Student: The target is a bacterial plasmid stabilization system protein, or possibly one domain of it. The site spans a helical surface and a loop near the N-terminus. The binder is a nanobody, numbered sequentially rather than by an antibody scheme.

Target: MPAVVRPTSAACADLLAAHDWYEHQSPGLGKDFVRMADAAFAGITRQPLLFPPVHRGLRRVLLRRFPYAVYYRVDDDAIRVIAVLHTAMDLGRLGER

Starting nanobody: QVQLVESGGGSVQAGGSLRLSCAASGTTSYIYAMGWFRQAPGKEREGVAALRILSESTYYADSVKGRFTVSLDNAKNTVYLQMNSLKPEDTALYYCAAALAYAGDPLLPGPYDYWGQGTQVTVSA

Backbone model:
Amino acid sequence: MPAVVRPTSAACADLLAAHDWYEHQSPGLGKDFVRMADAAFAGITRQPLLFPPVHRGLRRVLLRRFPYAVYYRVDDDAIRVIAVLHTAMDLGRLGER
Amino acid sequence: QVQLVESGGGSVQAGGSLRLSCAASGTTSYIYAMGWFRQAPGKEREGVAALRILSESTYYADSVKGRFTVSLDNAKNTVYLQMNSLKPEDTALYYCAAALAYAGDPLLPGPYDYWGQGTQVTVSA
């Protein structure tokens, strides 16, 4: 059973970019964004198969308060987050990962 | 790739205070969480306090709530553990740890990828 949510280096870059962008909009907003991402990761850990795959085994969960989605795969030994992207972005970008 | 250097351990009488420091260096800027763990002789390693780096959310074991404070100095990539009102039961080898992955409970040691060598804290009655 997977017990650890592990972001790829690309997903980490997504988180940092979004954090920095929101922090520049208003002090503290980047921290709020990260808190909502962490809440999504916690939800994925509790129920990794809750939402059906959206693309070849890739699953998606939406963040609260922010128009972003977490894209992840459930492997035998880990839950792998491959992207944290704005919901308006083209799903084709996921294939590059 | 991440190197953790602890400092600030020592001996103190009960009721005293110590501040531990953990400086992180290396090639990654994406440390997800840093935590403080401790192990007394004959006991299992236990989580004491942890900090989620980007959000600065903090987590504490019940046994240290109100006495210990974890904090971050982003400019120095350093996490501190301020330990007040120390008790003999706090005597242990204290480790700093860093996780590159999210763990559900940041006080559990399994998700932590990098560990310091530890610094001894001794609290005499």

Tutor: Every structure and binding effect here is predicted from modelled interfaces, not measured. Each step mutates the parent, meaning the best nanobody so far.

Student: Is binding to the target enhanced by Leu54Thr?

Tutor: No, predicted binding is greatly diminished. In CDR2, Leu54 rests against the target's His19 and Val34. The variant has no reliable pose, so its contacts are unknown, but threonine is probably too short and polar for this patch. Leucine stays.

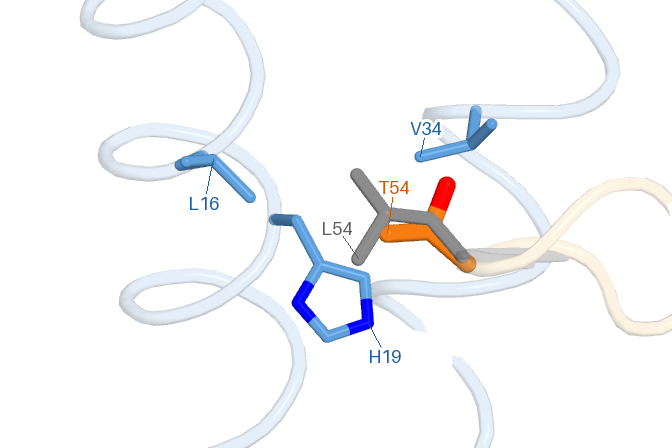
Leu54Thr near the target's Leu16, His19 and Val34, with the old side chain gray, the new one orange and target residues blue. Dashes in these pictures mark polar contacts in a single prediction; some don't hold up in repeat predictions, and the text doesn't count them.

Student: Does Pro111Val help or hurt?

Tutor: It helps predicted binding. Pro111 in CDR3 has no consistent target contact, whereas valine grazes the target's Val4, and the binder's Tyr102 now reaches the target's Thr45. Removing proline may let the loop settle differently. This becomes the parent.

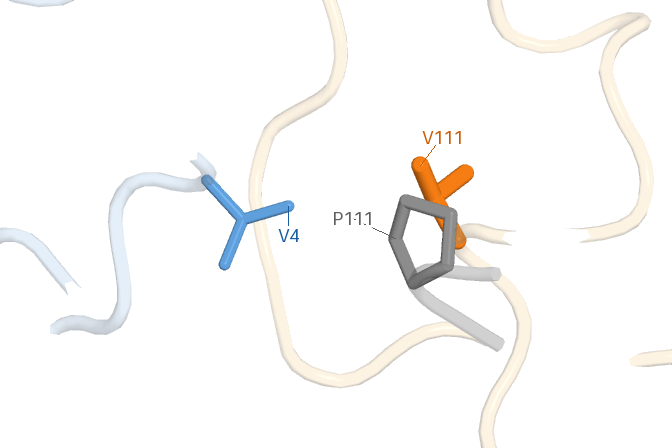
Pro111Val beside the target's Val4.

Student: Can you tell me whether Ala103Ser/Gly104Glu improves or worsens binding?

Tutor: It improves it in the model. Neither original CDR3 residue keeps a target contact, nor does Ser103, but Glu104 lies against the target's Ala42 and forms a salt bridge with Arg46. The binder's Tyr30 gains the target's Leu16, while Tyr102 loses Thr45. The charge pairing is plausible, but this step cannot divide the credit. Both mutations carry forward.

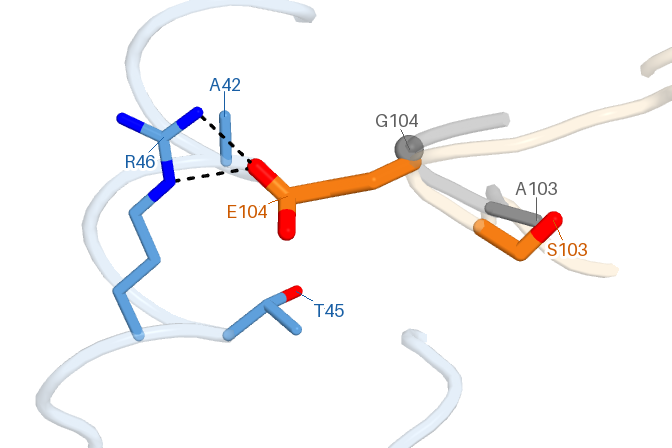
Ala103Ser/Gly104Glu near the target's Ala42, Thr45 and Arg46.

Student: Does Glu104Phe make the association less stable?

Tutor: Yes, it is predicted to be less stable. Phenylalanine gives up glutamate's contacts with the target's Ala42 and Arg46 and finds no lasting replacement. The binder's Tyr30 also loses the target's Leu16. A bulky nonpolar ring may fit poorly at this partly polar edge, so Glu104 remains.

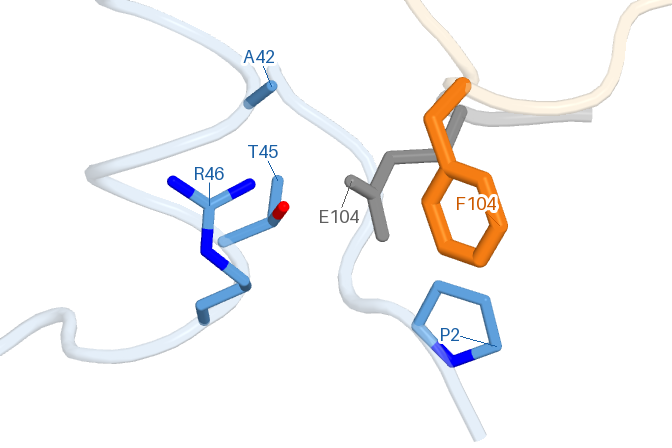
Glu104Phe with the target's Pro2, Ala42, Thr45 and Arg46.

Student: Could you check whether Ala101Met gives the target a stronger partner than the parent?

Tutor: No, it is expected to be a weaker one. Ala101 in CDR3 touches the target's Arg6. Methionine keeps that and adds Val4, but the binder's Val111 loses Val4 and its Tyr30 loses the target's Leu16. The longer side chain may crowd its neighbours. Alanine is retained.

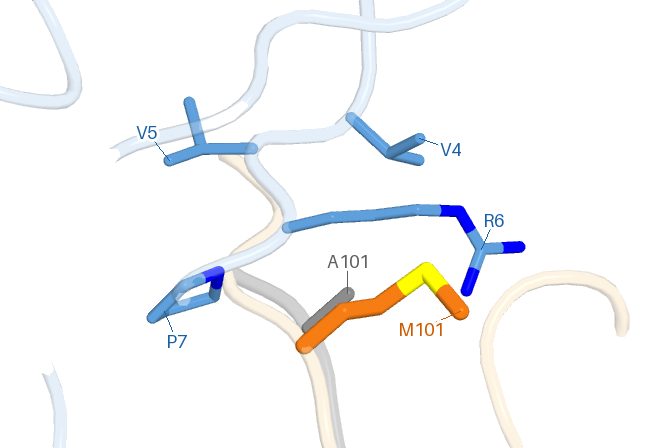
Ala101Met beside the target's Val4, Val5, Arg6 and Pro7.

Student: If Tyr30Asp went into the binder, would the complex be more or less stable?

Tutor: More stable, by prediction. Tyr30 in CDR1 lies against the target's Cys12 and Leu16. Aspartate instead touches and hydrogen-bonds to the target's Ser9, while the binder's Leu54 gains the target's Leu15. A short acceptor suits a serine hydroxyl, and removing the ring may let CDR2 seat better. This is the new parent.

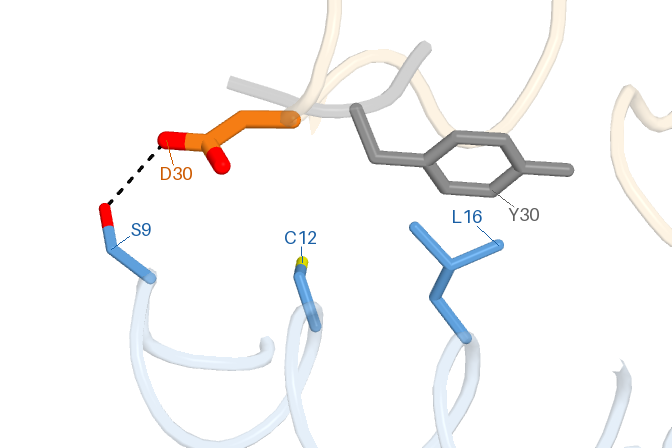
Tyr30Asp near the target's Ser9, Cys12 and Leu16.

Student: Is binding enhanced by Asp30Glu/Ser55Arg?

Tutor: No, it is sharply diminished in the model. Glu30 still touches the target's Ser9 but loses the hydrogen bond. In CDR2, Ser55 contacts the target's Val34 and has a backbone hydrogen bond with Arg35. Arginine touches both and forms a salt bridge with the target's Asp38, yet loses that backbone bond. Longer side chains may spoil the close polar fit, though either mutation could be responsible. Neither is kept.

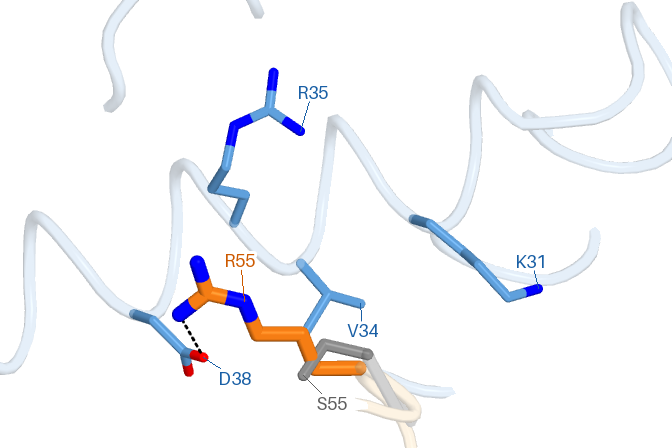
Ser55Arg with the target's Lys31, Val34, Arg35 and Asp38.

Student: Does Glu56Gln help or hurt?

Tutor: Neither, as predicted binding is about the same. Glutamine preserves this CDR2 position's contact with the target's Lys31 but drops the salt bridge, and the binder's Val111 slips off the target's Val4. The charge pair seems to contribute little, perhaps because water competes for it. The parent keeps Glu56.

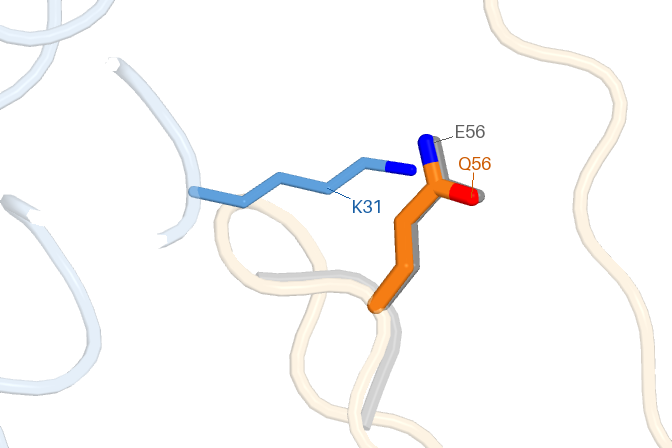
Glu56Gln beside the target's Lys31.

Student: Can you tell me whether Leu100Arg improves or worsens binding?

Tutor: It worsens computed binding. Leu100 in CDR3 only brushes the target's Arg6 and Pro7. Arginine brushes Pro7 alone, and the binder's Val111 loses the target's Val4. Such light contacts explain little, though a positive charge near Arg6 or a disturbed loop could matter. Leu100 stays.

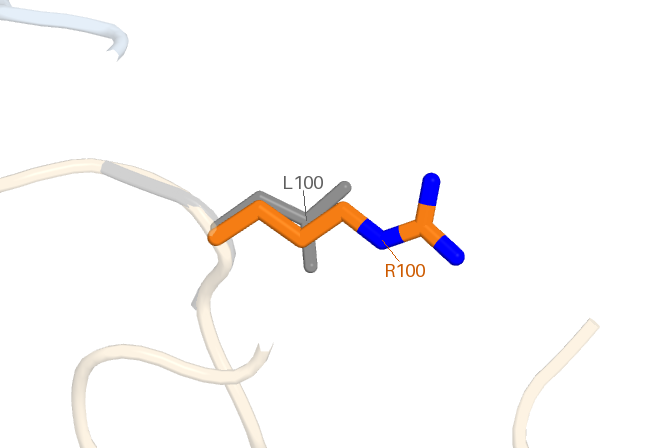
Leu100Arg, with no target residue close enough to be drawn.

Student: Does Glu104Ser make the association less stable?

Tutor: No, predicted stability is about the same. Serine loses the packing against the target's Ala42 and Arg46, along with the salt bridge. That bridge therefore looks dispensable, and phenylalanine's earlier penalty more likely reflects its bulk or nonpolar character. The parent is unchanged.

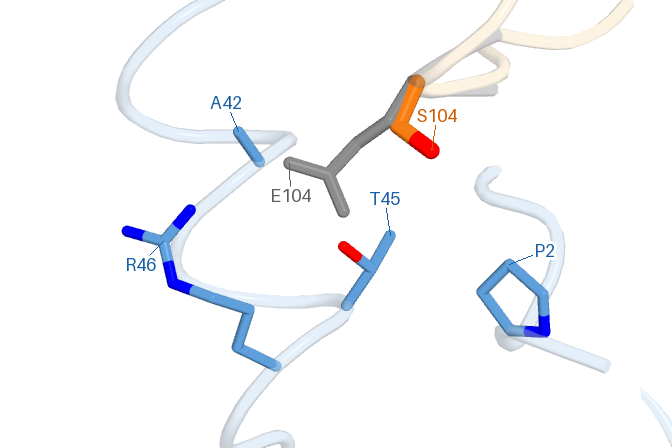
Glu104Ser near the target's Pro2, Ala42, Thr45 and Arg46.

Student: Could you check whether Leu54Gln gives the target a stronger partner?

Tutor: No, a far weaker one in the prediction. Leu54 now nestles against the target's Leu15, Leu16 and Val34, and glutamine holds only Val34. It has the length that threonine lacks, which suggests that this patch needs hydrophobic character and not just reach. Leucine remains.

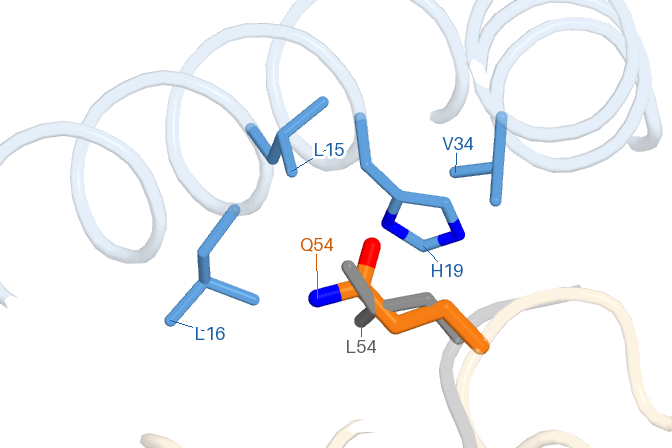
Leu54Gln among the target's Leu15, Leu16, His19 and Val34.

Student: If Tyr32Arg/Tyr102His went in, would the complex be more or less stable?

Tutor: About equally stable, as modelled. Tyr32 in CDR1 contacts the target's Pro7 and Phe41 and hydrogen-bonds to Asp38, while arginine keeps only Pro7. In CDR3, His102 preserves tyrosine's backbone-to-backbone hydrogen bond with the target's Val5 and its packing on Val5, Asp38 and Phe41, but loses Ala42.

Elsewhere, the binder's Arg52 loses its salt bridge with the target's Asp38, while its Ser55 gains a hydrogen bond to Asp38 and contact with Arg35. These shifts may offset each other, and the separate effects are unknown. Both tyrosines stay.

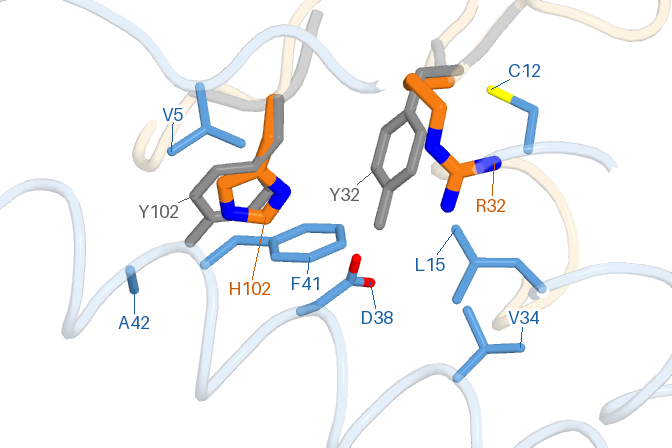
Tyr32Arg/Tyr102His with the target's Val5, Cys12, Leu15, Val34, Asp38, Phe41 and Ala42.

Student: Is binding enhanced by Tyr32Asn?

Tutor: No, it is predicted to be diminished. Asparagine only skims the target's Pro7 and Cys12, giving up Phe41 and the hydrogen bond to Asp38. The binder's Ser55 also loses its backbone bond with the target's Arg35, and Glu104 its packing against Arg46. Since arginine is tolerated here alongside His102, asparagine may simply fill too little space. Tyr32 is retained.

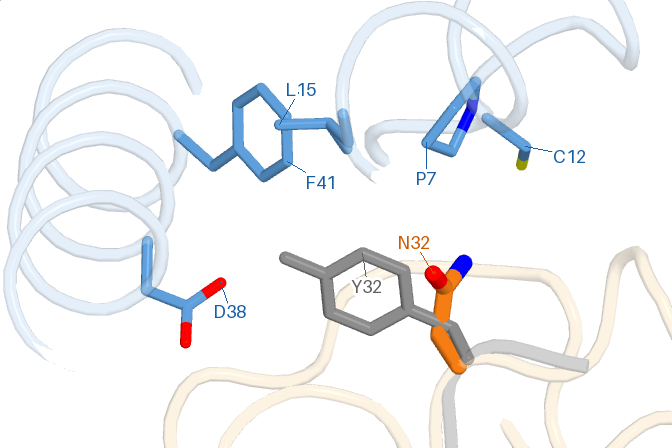
Tyr32Asn near the target's Pro7, Cys12, Leu15, Asp38 and Phe41.

Student: Does Tyr102Glu help or hurt?

Tutor: It hurts predicted binding badly. Tyr102 bonds to the backbone of the target's Val5 and lies across Val5, Asp38, Phe41 and Ala42. The variant cannot be placed with confidence. Glutamate lacks the ring that tyrosine and histidine share, and would presumably bring negative charge close to the target's Asp38. Tyrosine stays.

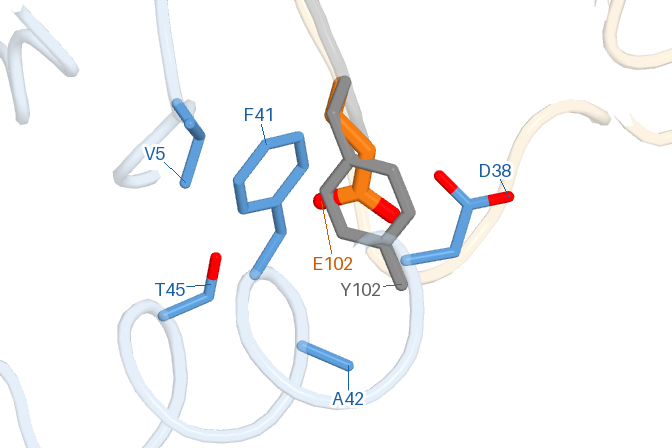
Tyr102Glu with the target's Val5, Asp38, Phe41, Ala42 and Thr45.

Student: Can you tell me whether Leu54His/Glu104Ser improves or worsens binding?

Tutor: It worsens it in the model. His54 keeps the target's Val34 but loses Leu15 and Leu16, and Ser104 again gives up Ala42 and Arg46. Because Glu104Ser alone is neutral in this parent, histidine is the likely cause, another polar residue on a hydrophobic patch. Neither mutation carries forward.

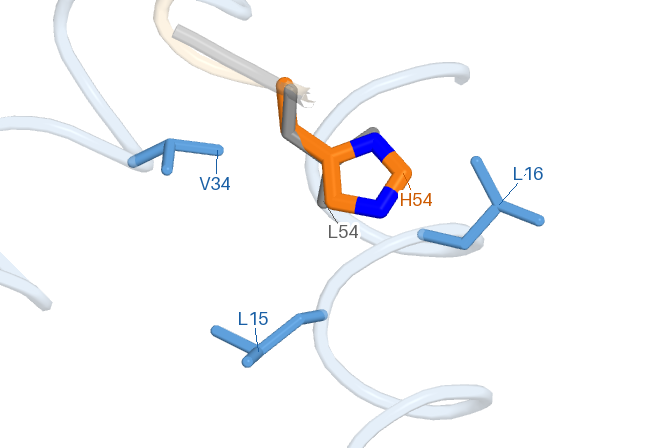
Leu54His beside the target's Leu15, Leu16 and Val34.

Student: Does Arg52Phe make the association less stable?

Tutor: No, it is predicted to become more stable. This CDR2 position trades a salt bridge with the target's Asp38 for packing against it. The binder's Ser55 gains a hydrogen bond to Asp38, while its Tyr102 now touches the target's Thr45 and Glu104 hydrogen-bonds to that threonine. The ring may allow a closer fit while freeing Asp38 for another partner. This becomes the parent.

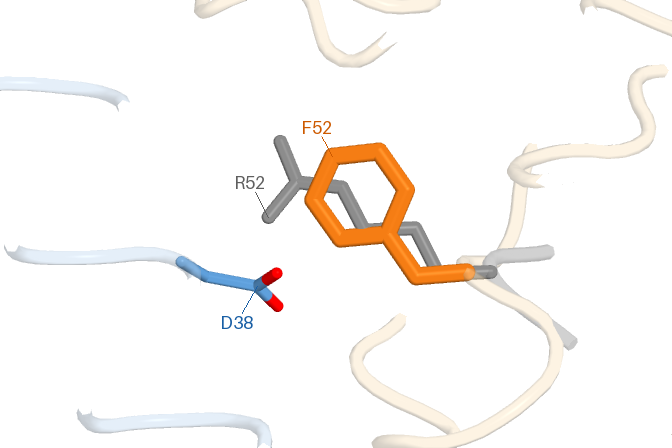
Arg52Phe beside the target's Asp38.

Student: Could you check whether Ser55Phe/Ser57Val gives the target a stronger partner?

Tutor: No, it is expected to be a much weaker one. In CDR2, Ser55 touches the target's Val34, has a backbone bond with Arg35 and hydrogen-bonds to Asp38, while Ser57 hydrogen-bonds to Arg35. No dependable pose emerges for the variant. Losing the hydroxyls and adding bulk probably disrupts this network, though the blame cannot be divided. Both serines remain.

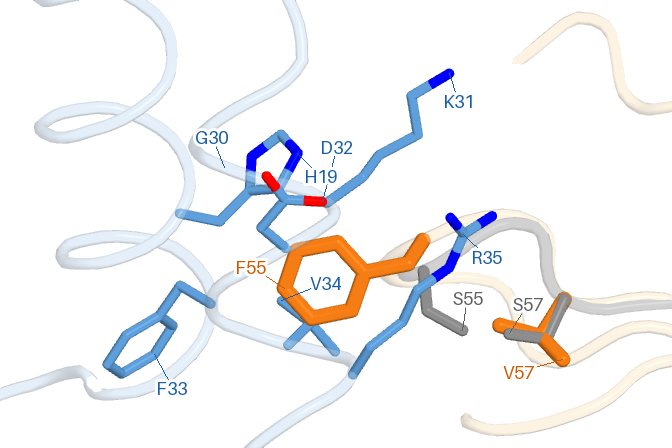
Ser55Phe/Ser57Val laid onto the parent's pose, with the target's His19, Gly30, Lys31, Asp32, Phe33, Val34 and Arg35.

Student: Which design is best overall?

Tutor: The one carrying Tyr30Asp/Arg52Phe/Ala103Ser/Gly104Glu/Pro111Val. It has a confidently modelled interface and is predicted to bind far better than the starting nanobody.

Final nanobody: QVQLVESGGGSVQAGGSLRLSCAASGTTSDIYAMGWFRQAPGKEREGVAALFILSESTYYADSVKGRFTVSLDNAKNTVYLQMNSLKPEDTALYYCAAALAYSEDPLLPGVYDYWGQGTQVTVSA

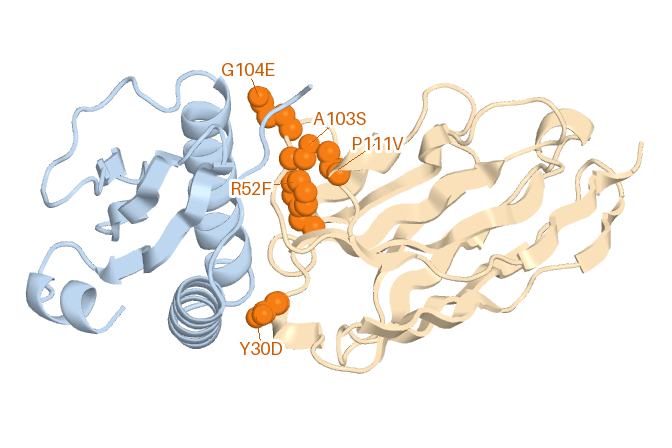
The whole final complex, with the target pale blue, the binder pale orange and side chains that differ from the start as orange spheres.

Student: What does this target want from a binder?

Tutor: The predictions favor hydrophobic leucine at binder position 54, against the target's Leu15, Leu16 and Val34. They also favor a ring at 102, covering the target's Val5, Asp38 and Phe41 while the backbone pairs with Val5. Around the target's Asp38 and Arg35, they favor tyrosine at 32, phenylalanine at 52 and small polar serines at 55 and 57. Aspartate at 30 suits the target's Ser9, while alanine at 101 and valine at 111 fit beside its Val4.

Salt bridges seem less important: those from binder positions 56 and 104 can each go at little predicted cost, and 52 does better with a ring. The predictions argue against polar residues at 54, glutamate at 102, asparagine at 32, arginine at 100, methionine at 101 and phenylalanine at 104. Bulk at 55 also looks risky, though it appears only in paired mutations.